Target, a DUF4873 domain-containing protein from Mycobacteriales: MSDDHDLDYSGEGTLVCRGKEIAVGVKIKGYFQPLNGLYTWYGRIDKNDALHAALSGRRTVAVFATPEGRAECVVGDPDFWDRYRISGTSRPPYHIPTTLEEVESIAESEHQG

Starting binder, a nanobody (VHH): QVQLQESGGGLVQAGGSLRLSCAASERIFLILNEGWYRQAPGKEREFVATISVLGTTYYADSVKGRFTISRDNAKNTVYLQMNSLKPEDTAVYYCAAITNEDDEFRWYWGQGTQVTVSS

Backbone model:
């Protein structure tokens, strides 16, 4: 489990999964992929009994939504604490740095903070 | 361990077409993104096209409108249809896949297939 200062997003959202909307908490970190220009991200969904009842450990495609937007994702692979992995590519429903100046600014803040 | 195998490269005249295929050796893990990259002699490897887990496609500006990426999930195969080929498209074309395994993003690369476009 990483510290909060290593995360790009830590908060709540709605997972749209198998026709259901499930409120979830997530902790997500992402990386700019220089070869294709796409952001890739992953993290864990806090333990959620409704999600586990829906998935029973199975992997699925879902949509993760926040007030800032919606993103396609893959959910599965629960750990020993039933925290499901969430991961995706392209634009997540939170702000990401997209310019070199933005990326450098955030990296400097993480080193000093 | 996933292995990617490209096929379909070759020699073609400018204005012609080729279809590249990329078959994965295993189908048991969740691929977040698959794509095509190319490298011309003396140049850095560059992005060509990619397709996401839900089928969303992205293209480099230099190939937009001429190349089409697609995927056949039943065959674990990704295709690159290349039309209106130009001499500038000459390169070794690599298939790549991105996964998320053990809290890491991992890249898997094929060995490449040569595409040569003659004028």
């Amino acid at each position: 489990m990483s510290d909060d200062h290593d995360l790009d997003y830590s908060g709540e959202g709605t997972l749209v999964c198998r026709g259901k909307e499930i409120a979830v908490g997530v902790k997500i970190k992402g990386y700019f992929q220089p070869l294709n220009g796409l952001y890739t991200w992953y993290g864990r969904i806090d333990k959620n009994d409704a999600l586990h009842a829906a998935l029973s450990g199975r992997r699925t495609v879902a949509v993760f939504a926040t007030p800032e937007g919606r993103a396609e994702c893959v959910v599965g692979d629960p750990d020993f604490w039933d925290r499901y992995r969430i991961s995706g590519t392209s634009r997540p429903p939170y702000h990401i740095p997209t310019t070199l100046e933005e990326v450098e600014s955030i990296a400097e803040s993480e080193h000093q903070g | 361990q996933v292995q990617l195998q490209e096929s379909g490269g070759g020699l073609v005249q400018a204005g012609g077409s080729l279809r590249l295929s990329c078959a994965a050796s295993e189908r048991i893990f969740l691929i977040l993104n698959e794509g095509w990259y190319r490298q011309a002699p003396g140049k850095e490897r560059e992005f060509v096209a990619t397709i996401s887990v839900l089928g969303t496609t992205y293209y480099a500006d230099s190939v937009k409108g001429r190349f089409t990426i697609s995927r056949d999930n039943a065959k674990n195969t990704v295709y690159l249809q290349m039309n209106s080929l130009k001499p500038e498209d000459t390169a070794v074309y690599y298939c790549a896949a991105i996964t998320n395994e053990d809290d890491e993003f991992r890249w898997y690369w094929g060995q490449g297939t040569q595409v040569t476009v003659s004028s």

The site lay mostly on the target's β-strands. It offered hydrophobic surface at Val61 and Val74, around Tyr42 and at the loop residue Leu35, with charges at Glu72 and Arg85. Numbering is sequential along each chain, not by an antibody scheme. All structures and binding changes were computed, and none was confirmed by measurement.

## Variant 1: L54K

Binder Leu54, in CDR2, rested against target Val61 and Glu72. L54K was predicted to lower affinity sharply, leaving the starting design as the current lead. The variant could not be placed reliably on the target. Lysine might have paired with Glu72, but leucine's hydrophobic fit probably mattered more.

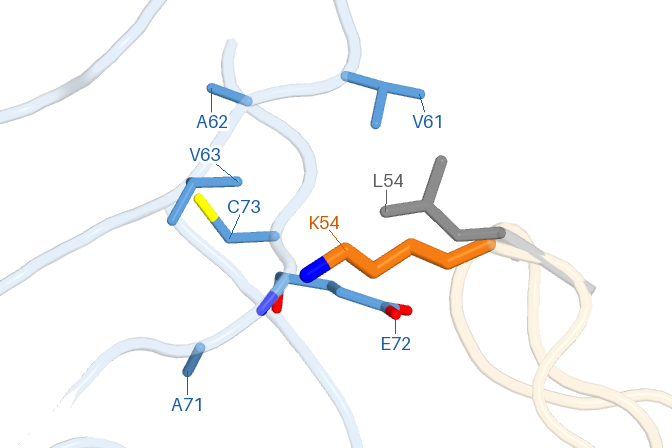
L54K laid onto the earlier pose, with the old side chain gray, the new one orange and target residues, including Val61 and Glu72, blue. These views use one predicted model apiece and draw its polar contacts as dashes; a bond that most other predictions lack is treated as absent in the text.

## Variant 2: L54N

L54N put a neutral amide in place of the same leucine beside target Val61 and Glu72. Modelled binding dropped steeply, and the lead stood. No dependable complex emerged. Asparagine is close to leucine in size, so the two substitutions together suggested a need for nonpolar character here.

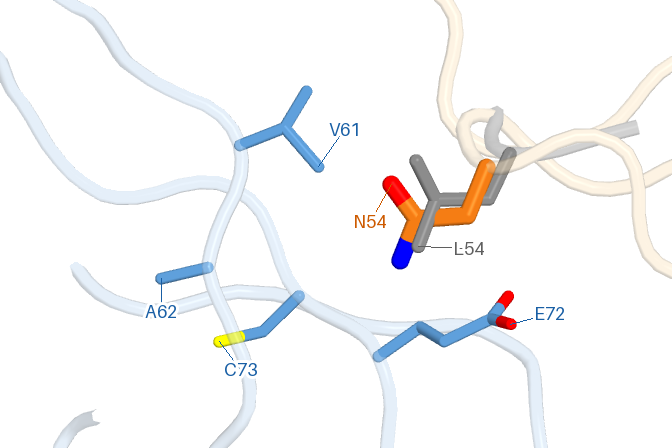
L54N near target Val61, Ala62 and Glu72.

## Variant 3: F105N

In the binder's CDR3, Phe105 lay against target Tyr31, Thr40, Trp41 and Tyr42. F105N compromised predicted affinity and was discarded. Its contacts were uncertain, but a small amide would probably cover this largely aromatic patch poorly.

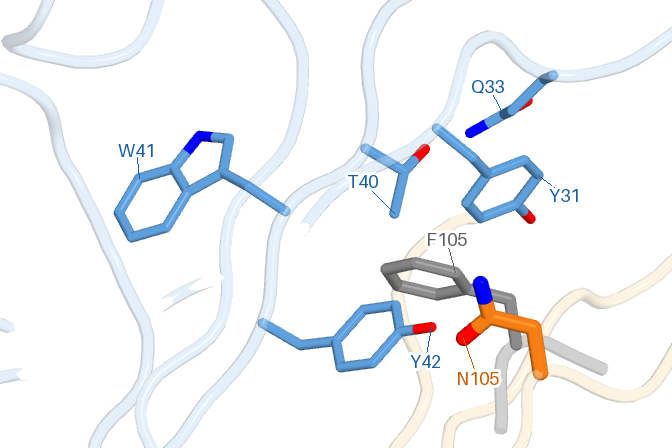
F105N with target Tyr31, Thr40, Trp41 and Tyr42.

## Variant 4: S52D/V53A

In CDR2, binder Ser52 grazed target Glu72 and Thr89, while binder Val53 met target Val74. S52D/V53A was predicted to roughly preserve affinity and was not adopted.

Asp52 settled against Thr89, and Ala53 hardly reached Val74. Other contacts were traded: target Leu35, for example, gained binder Phe47 and lost binder Trp109. The gains and losses may have cancelled.

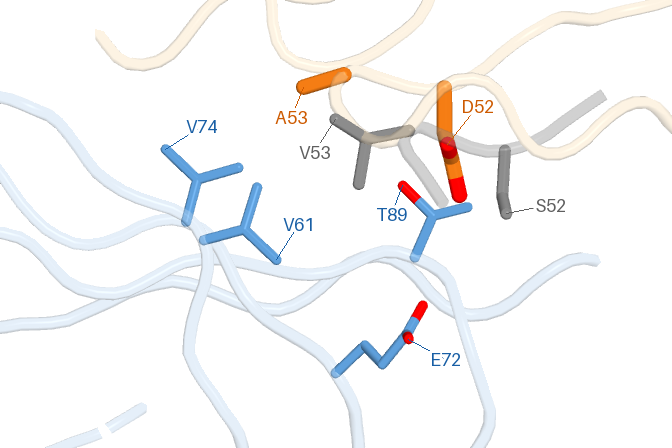
S52D/V53A with target Glu72, Val74 and Thr89.

## Variant 5: S52T/V53L

S52T/V53L added a carbon to each of those binder side chains, next to target Glu72, Thr89 and Val74. Computed binding fell, and the lead was retained. The binding geometry was unresolved. Enlarging both neighbours may have crowded CDR2, though neither mutation was tested alone.

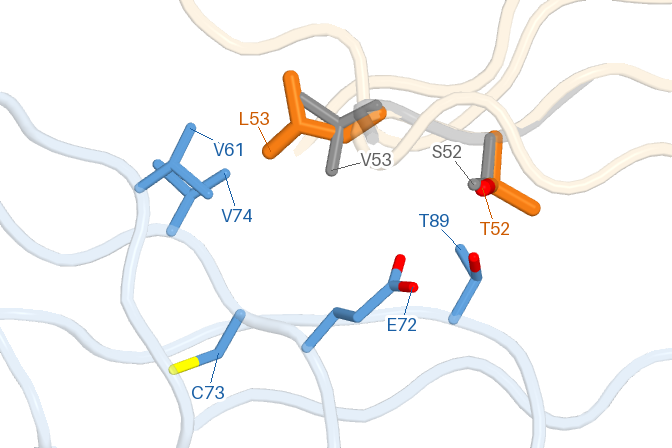
S52T/V53L laid onto the earlier pose, near target Glu72, Val74 and Thr89.

## Variant 6: D103I

Binder Asp103, in CDR3, formed a salt bridge with target Arg85 and touched target Tyr42, to which it also made a backbone hydrogen bond. D103I weakened predicted affinity and was set aside. No reliable structure showed the new contacts, but isoleucine cannot form a salt bridge, which plausibly explained the loss.

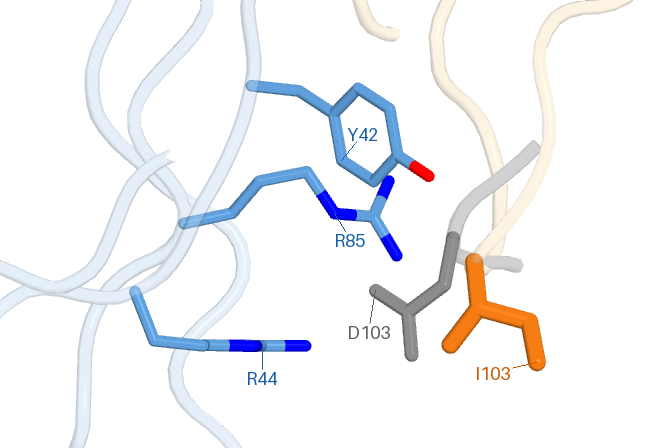
D103I with target Tyr42, Arg44 and Arg85.

## Variant 7: W107S

Binder Trp107, also in CDR3, covered target Gln33 and Leu35. W107S was predicted to be strongly affinity-lowering, so tryptophan stayed. The variant found no convincing placement. Serine was probably too small and polar to replace the broad indole ring against Leu35.

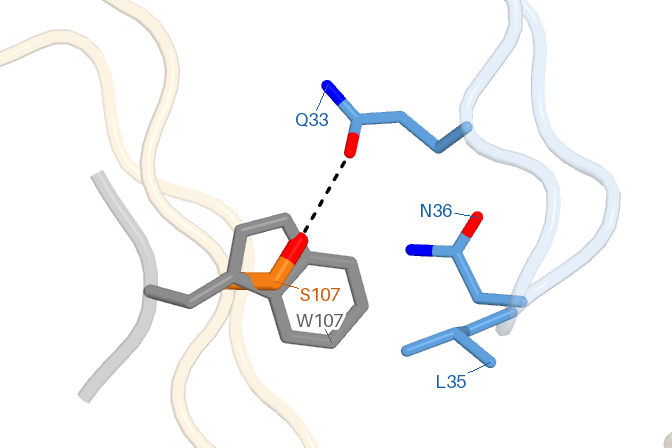
W107S near target Gln33, Leu35 and Asn36.

## Variant 8: L32I/F105Y

L32I/F105Y changed binder Leu32, which contacted target Val74, Ser87 and Thr89 from CDR1, and binder Phe105, on the target's Tyr42 patch. Modelled binding dropped far below the lead's, and neither mutation was kept. The complex was poorly defined. Altered branching at 32 or the added hydroxyl at 105 could have spoiled a close fit, but their effects could not be separated.

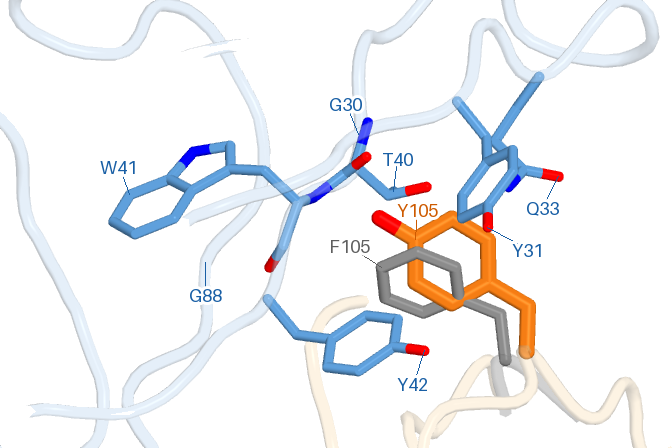
F105Y laid onto the earlier pose, with target Tyr31, Thr40, Trp41 and Tyr42.

## Variant 9: L30I/N33G

In CDR1, binder Leu30 leaned on target Arg59 and Val74, while binder Asn33 only brushed target Asn36, Leu38 and Thr89. L30I/N33G severely compromised predicted affinity and was dropped. With no trustworthy pose, the cause stayed open: isoleucine may have fitted poorly, or glycine may have loosened the loop.

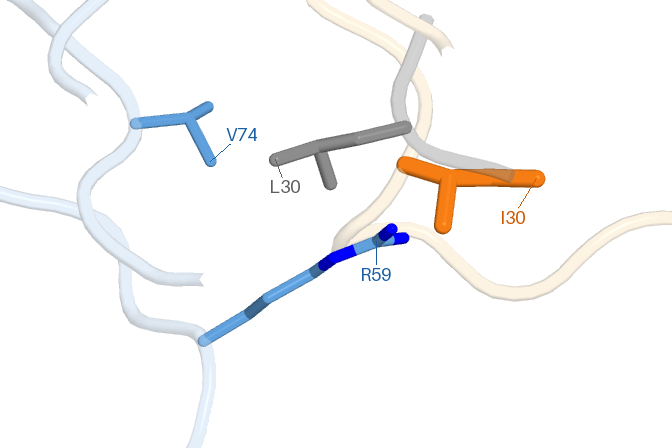
L30I beside target Arg59 and Val74.

## Variant 10: I31P

Binder Ile31, in CDR1, had no persistent contact with the target. I31P was predicted to enhance affinity and became the current lead.

Pro31 made no lasting contact either. However, binder Leu30 now reached target Thr60, and binder Asn33 and Ser52 gained hydrogen bonds to target Thr89 and Glu72, respectively. Binder Asp103 lost its packing against target Tyr42. Proline restricts the backbone and may have held CDR1 in a shape that presented its neighbours better.

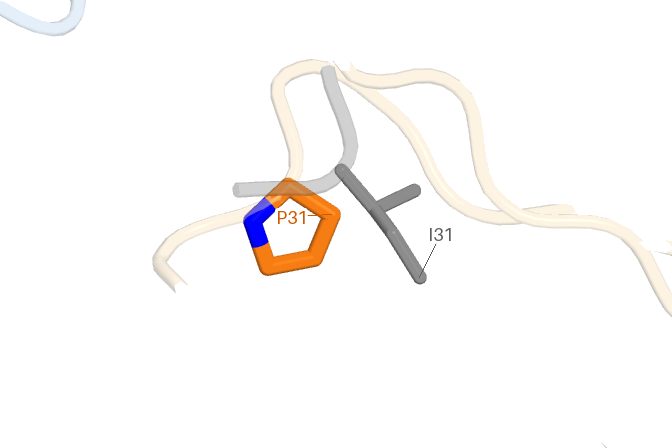
I31P, with no target residue close enough to be drawn.

## Variant 11: T56R

Binder Thr56, in CDR2, hydrogen-bonded to target Glu72. With T56R, computed binding fell sharply, and the I31P lead stood. The variant's position was uncertain. Despite its complementary charge, arginine was probably too long to reproduce threonine's close hydrogen bond.

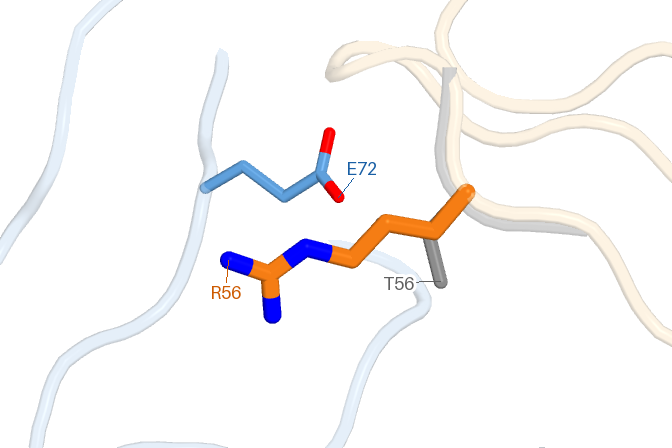
T56R laid onto the earlier pose, beside target Glu72.

## Variant 12: L30F

In the current lead, binder Leu30 touched target Arg59, Thr60, Val61 and Val74. L30F reduced predicted affinity and was not carried forward.

The pose shifted. Phe30 kept target Arg59 and Val74 and reached target Tyr42, Asp77, Arg85 and Ser87. Meanwhile, binder Leu32 lost target Val74 and Thr89, including a backbone hydrogen bond to the latter. The larger ring seemed to win its contacts at a neighbour's expense.

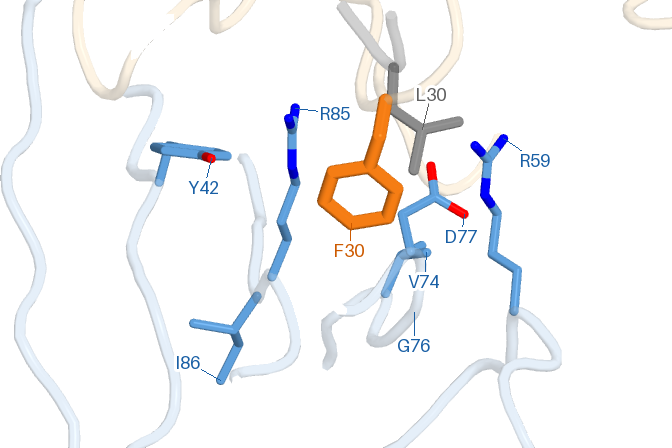
L30F with the old binder laid onto the new pose, near target Tyr42, Arg59, Val74 and Arg85.

## Variant 13: L30F/V53P

L30F/V53P combined that phenylalanine with a change to binder Val53, then in contact with target Val61 and Val74. The pair was predicted to lower affinity greatly and was rejected. No clear binding mode emerged. L30F had been unfavorable alone and probably contributed, but no contacts were available to explain the larger drop.

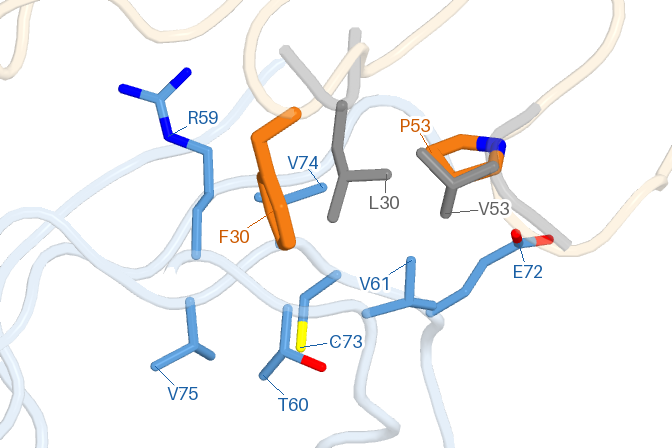
L30F/V53P laid onto the earlier pose, with target Arg59, Val61, Glu72 and Val74.

## Variant 14: L32T

Binder Leu32 sat against target Val74, Ser87 and Thr89, with a backbone hydrogen bond to Thr89. With L32T, modelled binding held about steady, and the lead kept its leucine.

Thr32 touched target Ser87 and Gly88 and hydrogen-bonded to Thr89. Among other changes, binder Tyr58 gained target Arg91, while binder Asn33 lost its bond to Thr89. This partly polar surface apparently allowed an exchange of hydrophobic for polar contact.

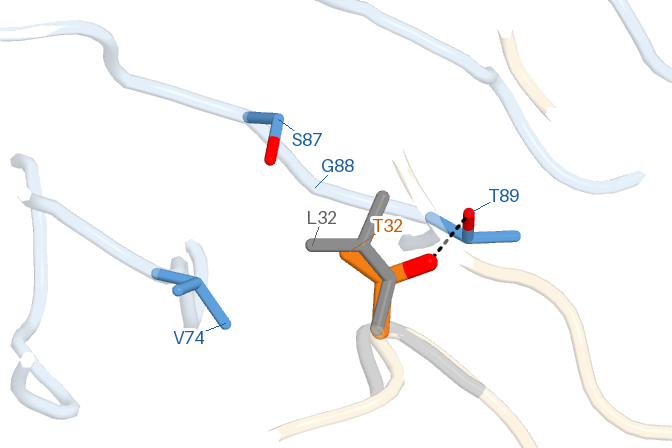
L32T with target Val74, Ser87, Gly88 and Thr89.

## Variant 15: L30S

L30S shortened the binder side chain that spanned target Arg59, Thr60, Val61 and Val74. Predicted affinity was badly compromised, and leucine stayed. The interface could not be modelled with confidence. Serine probably left this patch uncovered, and the variants at position 30 together suggested a preference for leucine's size and shape.

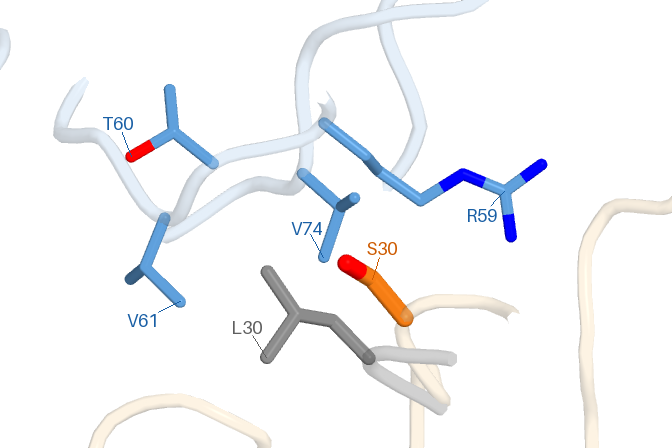
L30S laid onto the earlier pose, with target Arg59, Thr60, Val61 and Val74.

## Variant 16: S52G/V53P

Binder Ser52 hydrogen-bonded to target Glu72, and binder Val53 lay against target Val61 and Val74. S52G/V53P was predicted to be affinity-enhancing and joined I31P in the current lead.

Gly52 only skimmed Glu72, while Pro53 pressed against Val61 and Glu72. Binder Gly55 and Thr56 gained backbone hydrogen bonds to Glu72. Losses included the backbone bond from binder Leu32 to target Thr89 and a salt bridge from binder Asp103 to target Arg44. Glycine and proline may together have reshaped the CDR2 turn so that its backbone faced the carboxylate. V53P had fared poorly alongside L30F, so context probably mattered, and neither mutation could be credited alone.

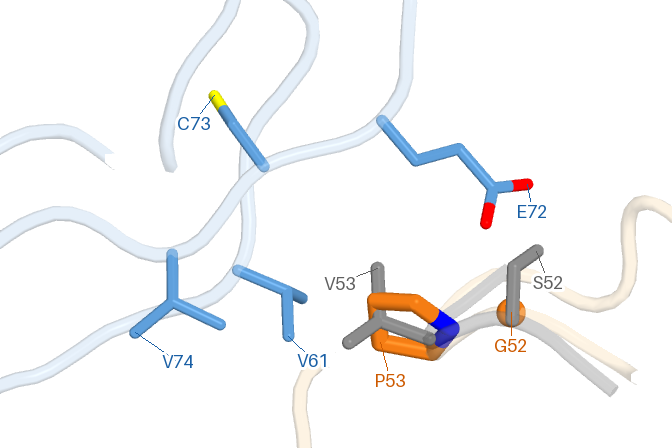
S52G/V53P near target Val61, Glu72 and Val74.

## Final design

The best design carried I31P/S52G/V53P and was predicted to bind far better than the start, with a confidently modelled interface.

Final sequence: QVQLQESGGGLVQAGGSLRLSCAASERIFLPLNEGWYRQAPGKEREFVATIGPLGTTYYADSVKGRFTISRDNAKNTVYLQMNSLKPEDTAVYYCAAITNEDDEFRWYWGQGTQVTVSS

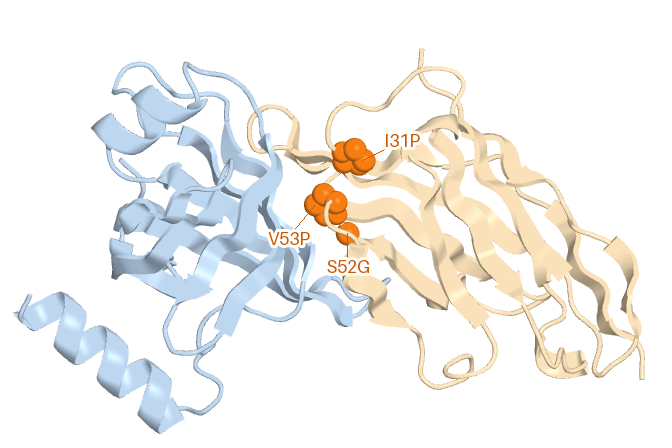
The whole final complex, with the target pale blue, the binder pale orange and the side chains changed by I31P/S52G/V53P as orange spheres.

## What this target wants

The predictions favored well-fitted hydrophobic side chains on the binder: Leu30 against target Arg59 and Val74, Leu54 against target Val61, Phe105 against target Thr40 and Tyr42, and Trp107 against target Gln33 and Leu35. Binder position 32 accepted leucine or threonine. The binder's framework residues Tyr37, Phe47 and Trp109 met the target's Leu35–Asn36 loop, and binder Tyr58 met target Leu38, Ser90 and Arg91, though none of these was varied.

For polar contacts, the models favored binder Asp103 opposite target Arg85, and binder Thr56 plus the CDR2 backbone around target Glu72. The predicted gains came with proline at 31 and glycine–proline at 52–53, probably through loop shape.

The predictions argued against long cationic residues at binder positions 54 and 56, small polar replacements at 30, 54, 105 and 107, a bulky ring at 30 and a hydrophobic residue at 103. Even the conservative-looking pairs S52T/V53L and L32I/F105Y were disfavored.